Mutating a nanobody against a bacterial PH domain-containing protein

The surface our nanobody covers is mainly one face of a helix and the strand beside it, on a PH domain-containing protein from Gammaproteobacteria. The helix presents acidic residues at one end and hydrophobic residues bordered by charges farther along, while the strand offers backbone groups and two arginines. All structures and effects here come from computation and interface scoring, not from experiment.

Target sequence: MSKNDLENFLNQDREDSQTHVDWLSQRNEWLRHIEAFYDRVLKWLFRYIEQGKIQVSRRNITLTEDNIGSYDTEKLILKRANKEVSLIPIGTVLIGSKGRIDMRSSAGEVKFVLVEKDSTGPSMQNTDASENLANSLEWKWKISTSPPSIQFIELNEESFSDALLEVLNV

Starting nanobody: QVQLQESGGGLVQAGGSLRLSCAASGTSISNLFIGWYRQAPGKEREFVATISSRGSTDYADSVKGRFTISRDNAKNTVYLQMNSLKPEDTAVYYCAVLQMKYDARFYWGQGTQVTVSS

Predicted starting complex, target first:
């Protein structure tokens, strides 16, 4: 086996990473959306954290997705007495959305989805939404209701508070 | 360990304006939530304003439209612009920082006195 044969094998397109400029950009955009979500939640909770009514922490997690690969992000943990709720990024490979964060406790779960601003439910691919069209759209975090009739609810301080109470079974 | 130094307090006539500064050291404020609180004699410390790491703001009802919180990440400094001051705004004003490295923790400045005379 010659040195040229080995070098030719190693120089082949043996990994899609050489065409992954789009995937790295999509990962970075997804991470920015996670930070924006946490920014809103922390602003809504700011006074409660100061008052000691909610304890908040971050914990590193690693996500793995087929095209993006493995990357680090954080989950947010909210604690009050013996109750604990986690906000957990799930990923970006989802029908009808650019990403999902789940809010989970021992008592329940609520899903947050990153969708087009006017979307009210999971039917977005009845048109030919291209990557260029998706890049021009305004994307917002919304609350996804449970099956069988999934609807997207606007995310604001009141709806987040309602979701949190639901997850805590109160 | 975050250290905070408030400045810009003083005596001002009712209807006047004052700008408070909070200089941070020991860490960059670019990823921090920052707030202003105040405490008048004989009263509990109360929330005045907050600015998120991404620049989103919130205000107590009593100061909306008169006070503006802002940040200058390059100077590692947060400001509170106080306009149309009233005697009821007389208090010690405290800068507070929410640090979210692992556990959320609040750090406080020493405070600066604001006195609004009628």
């Amino acid at each position: 086996m010659s040195k040229n044969d080995l070098e030719n094998f190693l120089n082949q397109d043996r990994e899609d990473s050489q065409t992954h400029v789009d995937w790295l950009s999509q990962r970075n955009e997804w991470l920015r959306h996670i930070e924006a979500f946490y920014d809103r939640v922390l602003k809504w909770l700011f006074r409660y954290i100061e008052q000691g009514k909610i304890q908040v922490s971050r914990r590193n997690i690693t996500l793995t997705e087929d095209n993006i690969g493995s990357y680090d992000t954080e989950k947010l943990i909210l604690k009050r007495a013996n109750k604990e709720v986690s906000l957990i990024p799930i990923g970006t490979v989802l029908i009808g959305s650019k990403g999902r964060i789940d809010m989970r406790s021992s008592a329940g779960e609520v899903k947050f989805v990153l969708v087009e601003k006017d979307s009210t439910g999971p039917s977005m691919q009845n048109t030919d939404a291209s990557e260029n069209l998706a890049n021009s759209l305004e994307w917002k975090w919304k609350i996804s209701t449970s099956p069988p009739s999934i609807q997207f609810i606007e995310l604001n301080e009141e709806s987040f508070s309602d979701a949190l109470l639901e997850v805590l079974n109160v | 360990q975050v250290q905070l130094q408030e400045s810009g307090g003083g005596l001002v006539q009712a209807g006047g304006s004052l700008r408070l500064s909070c200089a941070a050291s020991g860490t960059s404020i670019s990823n921090l939530f920052i707030g202003w609180y105040r405490q008048a004699p004989g009263k509990e410390r109360e929330f005045v304003a907050t600015i998120s790491s991404r620049g989103s703001t919130d205000y107590a009802d009593s100061v909306k439209g008169r006070f503006t919180i802002s940040r200058d990440n390059a100077k590692n400094t947060v400001y509170l612009q106080m306009n149309s001051l009233k005697p009821e705004d007389t208090a010690v004003y405290y800068c507070a920082v929410l640090q979210m490295k692992y556990d959320a923790r609040f750090y406080w400045g020493q405070g600066t006195q604001v006195t609004v005379s009628s």

At the start, binder Phe33, Tyr37, Phe47, Thr50, Leu98 and Phe106 surround target Phe46 on the helix. The binder's CDR2 loop meets target Asp39, and CDR3 forms backbone hydrogen bonds with target Val56 and Arg58 on the strand. Numbering is sequential along each chain. The starting nanobody is our current lead, and each design is made from, and compared with, the lead of the moment.

We begin with F33V in CDR1 and D58N in CDR2, a pair predicted to diminish binding greatly. In the lead, binder Phe33 lies against target Asp39, Leu42, Lys43 and Phe46, and binder Asp58 forms a salt bridge with target Arg47. The variant cannot be placed reliably on the target. Losing either the ring or the charge could be responsible, and the lead stands.

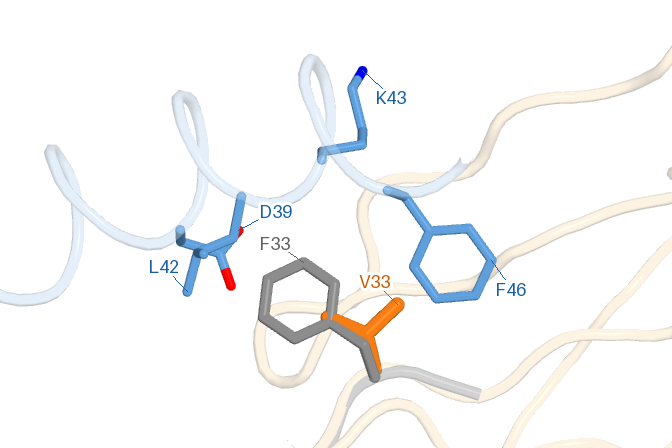
F33V overlaid on the earlier pose, with the old side chain gray, the new one orange, and target Asp39, Leu42, Lys43 and Phe46 blue. These views use one predicted model apiece and draw its polar contacts as dashes; the text goes by what most predictions agree on, which may be fewer bonds.

M100V, in CDR3, is predicted to boost binding. The methionine touches target Val56 and Arg58, whereas the valine touches Leu42, Ser57 and Arg58 and hydrogen bonds to Arg58 through its backbone. Binder Tyr102 also gains a backbone hydrogen bond to target Arg59. A short, branched side chain may let the loop settle closer to the strand. This design becomes the current lead.

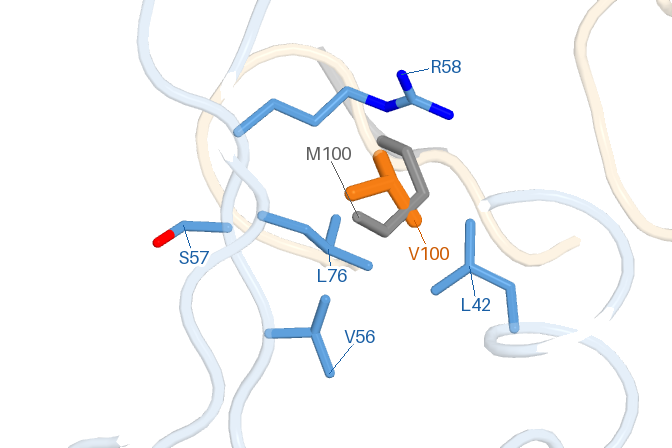
M100V with target Leu42, Val56, Ser57, Arg58 and Leu76.

R54L in CDR2 with F106L in CDR3 is far inferior by the score. Binder Arg54 contacts target Ala36 and Asp39, and binder Phe106 rests against target Phe46, Ile49 and Glu50. With two leucines, no dependable pose emerges. The design gives up both a positive charge near an aspartate and an aromatic contact, and we cannot separate their costs.

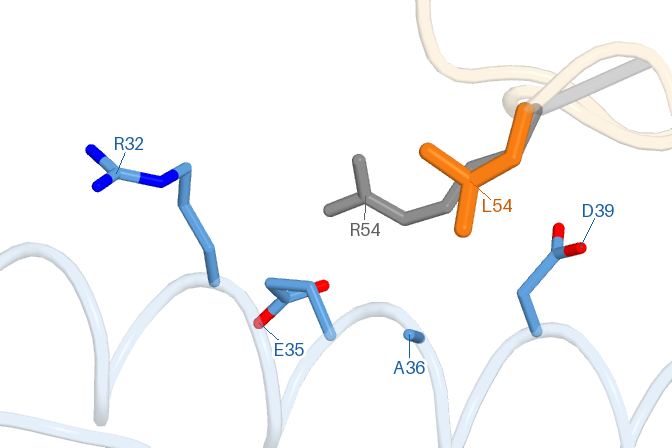
R54L with target Arg32, Glu35, Ala36 and Asp39.

The CDR3 mutations Y102E and F106V are together predicted to be very harmful. Binder Glu102 keeps the backbone bond to target Arg58 but not the one to Arg59, and binder Val106 no longer reaches target Ile49. Despite some new contacts elsewhere, binder Phe33 loses target Leu42 and binder Phe47 loses target Phe46, which suggests a loosened hydrophobic cluster. Both mutations are dropped.

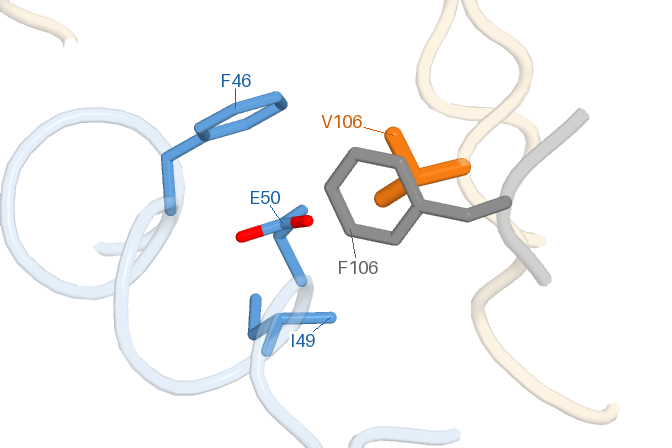
F106V with target Phe46, Ile49 and Glu50.

Combining R54Y and Y102H gives a design superior by the score. Binder Tyr54 retains the arginine's contacts with target Ala36 and Asp39 and adds Glu35. Binder His102 keeps the backbone pairing with target Arg58, though the bond to Arg59 goes. Broader coverage of the helix by a flat ring is a plausible reason, but either mutation could contribute. Both enter the current lead.

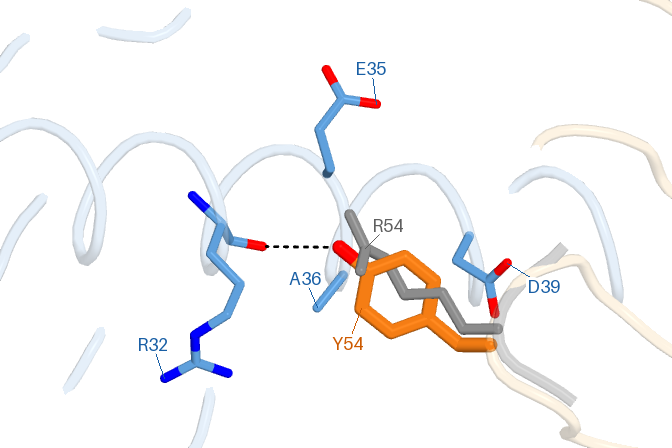
R54Y with target Arg32, Glu35, Ala36 and Asp39.

K101I, in CDR3, is predicted to be harmless. Lysine and isoleucine alike only graze target Arg58 and Glu74, so the side chain probably has little to do at the interface. With nothing gained, the lead keeps Lys101.

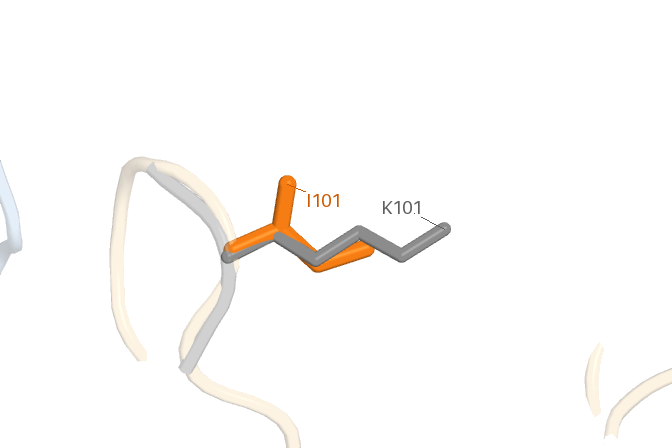
K101I, with no target residue near enough to be drawn.

S56D and Y59R, both in CDR2, leave predicted binding about the same. Binder Asp56 touches target Lys43 as the serine does, but also sits near the like charge of Asp39, so attraction and repulsion may offset each other. Binder Tyr59 only brushes target Arg47, and its replacement finds no lasting partner. Neither mutation is kept.

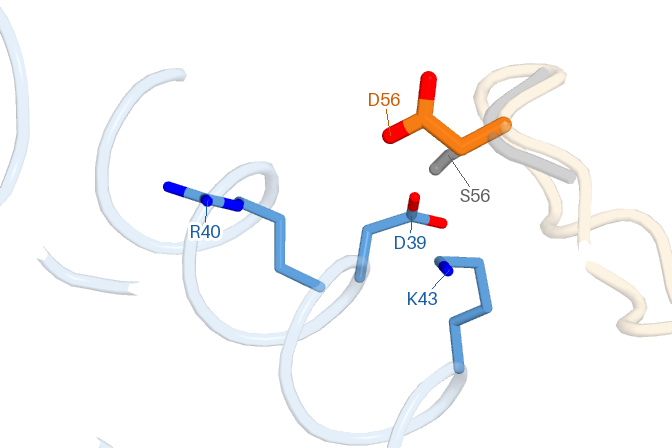
S56D with target Asp39, Arg40 and Lys43.

By the score, Y54W is level with the current lead. The tryptophan preserves the tyrosine's contacts and extends to target Arg32. An extra contact at the rim need not improve a design, and Tyr54 stays.

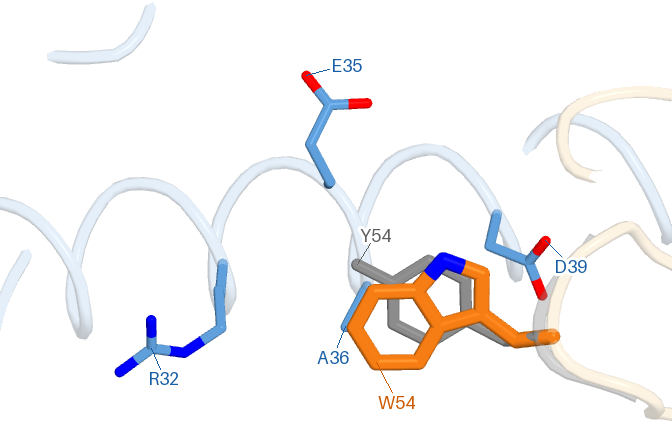
Y54W with target Arg32, Glu35, Ala36 and Asp39.

In CDR3, L98Y with K101E is predicted to diminish binding sharply. Binder Leu98 nestles against target Phe46 and Ile49, while Lys101 is peripheral. The variant has no trustworthy pose. Tyrosine may be too bulky for the leucine's place, although reversing a charge near target Glu74 could also matter. The lead is unchanged.

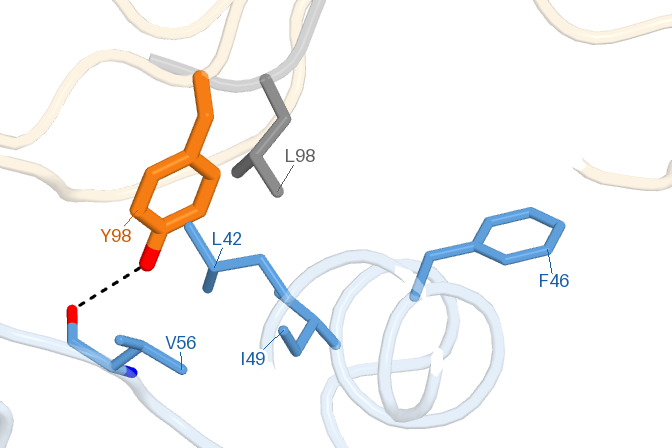
L98Y with target Leu42, Phe46, Ile49 and Val56.

The design carrying L98K and F106Y is far inferior by the score, and is modelled in a different pose. Both positions leave target Phe46 and Ile49. Binder Lys98 now forms salt bridges with target Glu35 and Glu74, close to the like charge of Arg58, and binder Tyr106 meets target Asn60, Asp72 and Glu74. The original hydrophobic site probably accommodates this more polar pair poorly, and the design is set aside.

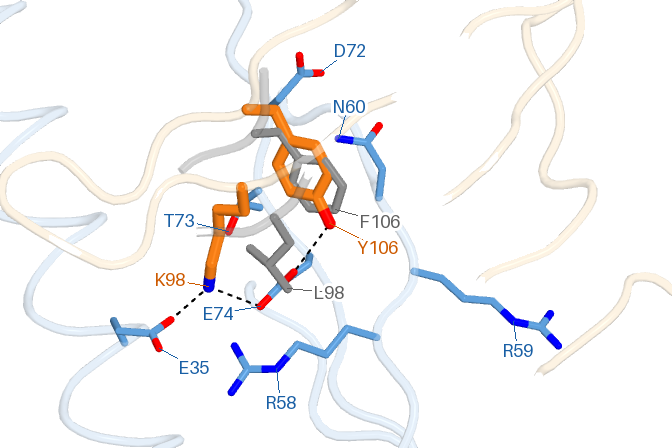
L98K and F106Y, with the old binder overlaid on the new pose, near target Glu35, Arg58, Asn60, Asp72 and Glu74.

H102N is predicted to be neutral. Asparagine makes the same backbone-to-backbone hydrogen bond with target Arg58 as histidine, an interaction that requires no particular side chain. The lead retains His102.

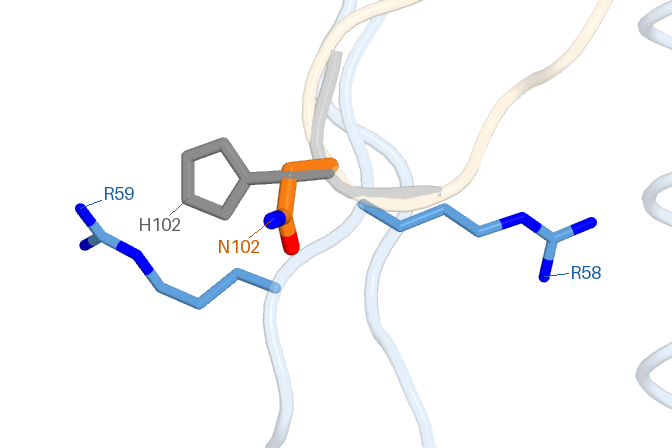
H102N with target Arg58 and Arg59.

Together, F33W and D58G are predicted to be strongly harmful, and the binder's placement becomes uncertain. In the current lead, binder Asp58 only skims target Lys43 and Arg47, while Phe33 still sits squarely on the helix. Tryptophan may crowd that site, or glycine may make CDR2 too flexible. Neither is carried forward.

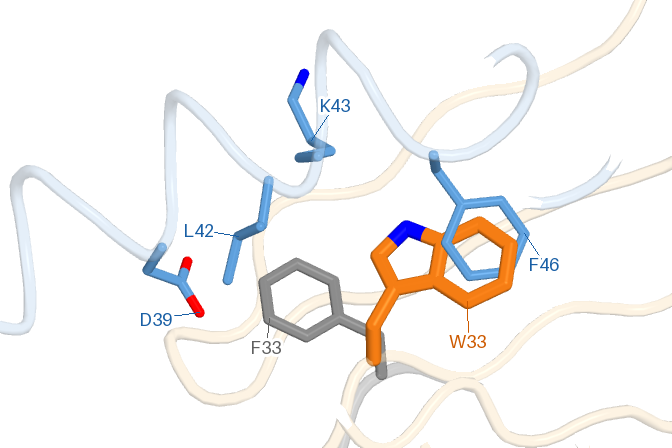
F33W overlaid on the earlier pose, with target Asp39, Leu42, Lys43 and Phe46.

S53R in CDR2 and H102R in CDR3 are jointly predicted to be helpful. Binder Ser53 hydrogen bonds to target Asp39, whereas Arg53 forms salt bridges with both Glu35 and Asp39 and bonds to the backbone of Glu35. Binder Arg102 keeps its strand pairing, lies against target Arg59 and makes a backbone hydrogen bond to it. These gains apparently outweigh placing each new arginine near a target arginine and losing the hydrogen bond from binder Val100. The pair joins the current lead.

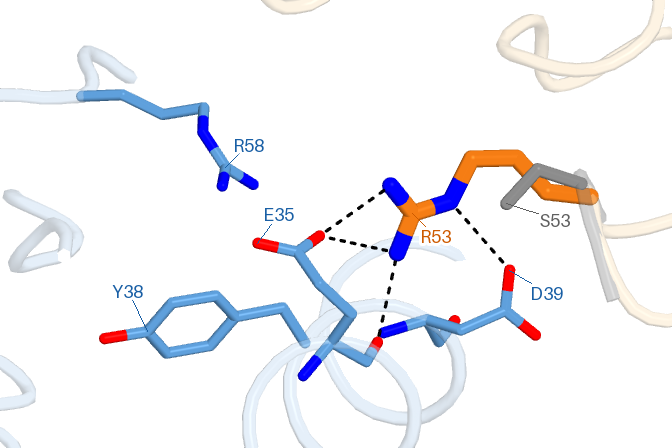
S53R with target Glu35, Tyr38, Asp39 and Arg58.

F33D with Y54F is predicted to diminish binding severely, and no reliable complex is modelled. Binder position 54 loses only a hydroxyl, but position 33 trades its ring for a negative charge beside target Asp39, Leu42 and Phe46. Chemistry makes F33D the likelier cause, though the pair does not isolate it. The lead stands.

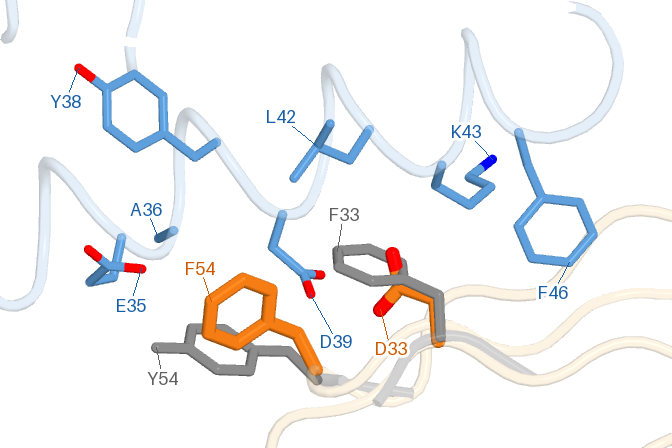
F33D and Y54F overlaid on the earlier pose, with target Glu35, Ala36, Asp39, Leu42, Lys43 and Phe46.

Y54L plus S56E is predicted to be harmless, but brings no gain and is not kept. Binder Leu54 loses target Glu35 while holding Ala36 and Asp39, and binder Glu56 touches target Lys43 as serine does. This tolerance of leucine hints that F106L was the costly partner of R54L earlier, although the surrounding sequence now differs.

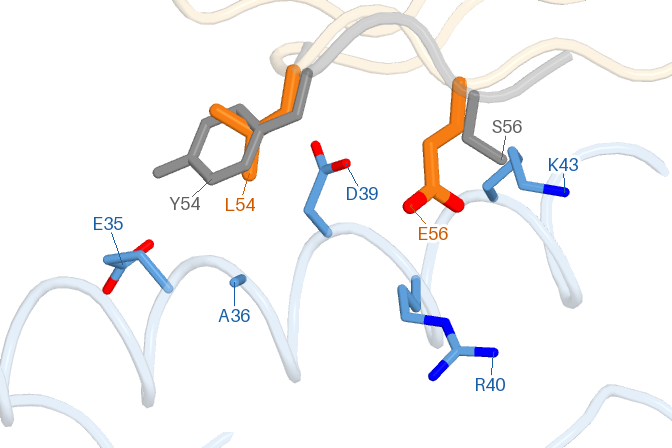
Y54L and S56E with target Glu35, Ala36, Asp39, Arg40 and Lys43.

With F33Y and Y54T, the design is far inferior by the score. Binder Tyr33 keeps target Asp39, Leu42 and Phe46 but loses Lys43. Binder Thr54 hydrogen bonds to target Asp39 without covering Glu35 or Ala36, and binder Phe47 parts from target Phe46. The added hydroxyl, the smaller residue at 54, or both may unsettle the fit along the helix.

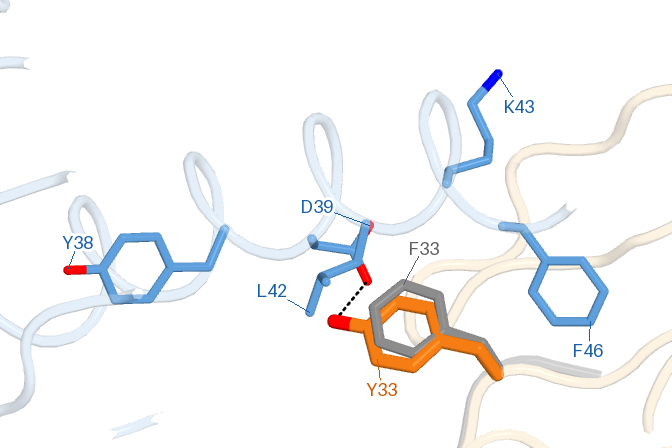
F33Y with target Tyr38, Asp39, Leu42, Lys43 and Phe46.

The best design overall is therefore the current lead, which differs from the start by S53R, R54Y, M100V and Y102R and is far superior to it by the score. Its interface is predicted with confidence.

Final nanobody: QVQLQESGGGLVQAGGSLRLSCAASGTSISNLFIGWYRQAPGKEREFVATISRYGSTDYADSVKGRFTISRDNAKNTVYLQMNSLKPEDTAVYYCAVLQVKRDARFYWGQGTQVTVSS

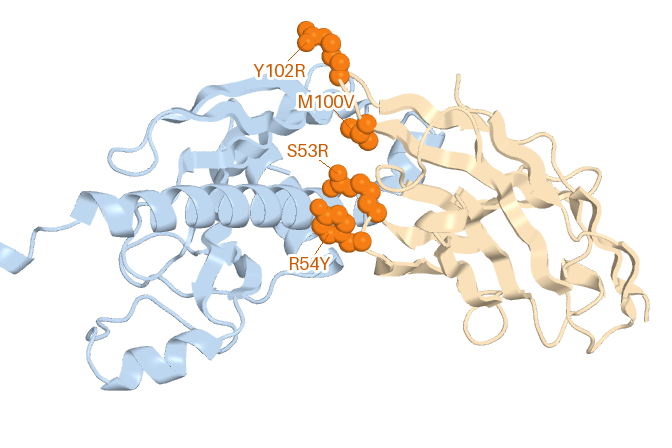
The final complex, with the target pale blue, the binder pale orange, and the side chains from S53R, R54Y, M100V and Y102R as orange spheres.

For this target, the predictions favor a close hydrophobic fit around Leu42, Phe46 and Ile49, supplied by binder Phe33, Leu98 and Phe106 with support from framework Tyr37 and Phe47. Every design that alters position 33, 98 or 106 fares far worse, although each carries a second mutation. Shrinking, enlarging or adding polarity to these side chains is best avoided.

Around that core, the predictions favor a compact valine at binder position 100 and a CDR3 backbone that pairs with the target strand through positions 102 and 104. They favor arginine at 53, facing target Glu35 and Asp39, in combination with arginine at 102. Binder position 54 suits a sizeable side chain such as tyrosine, tryptophan or leucine, while the changes tolerated at 56, 59 and 101 offer no predicted gain.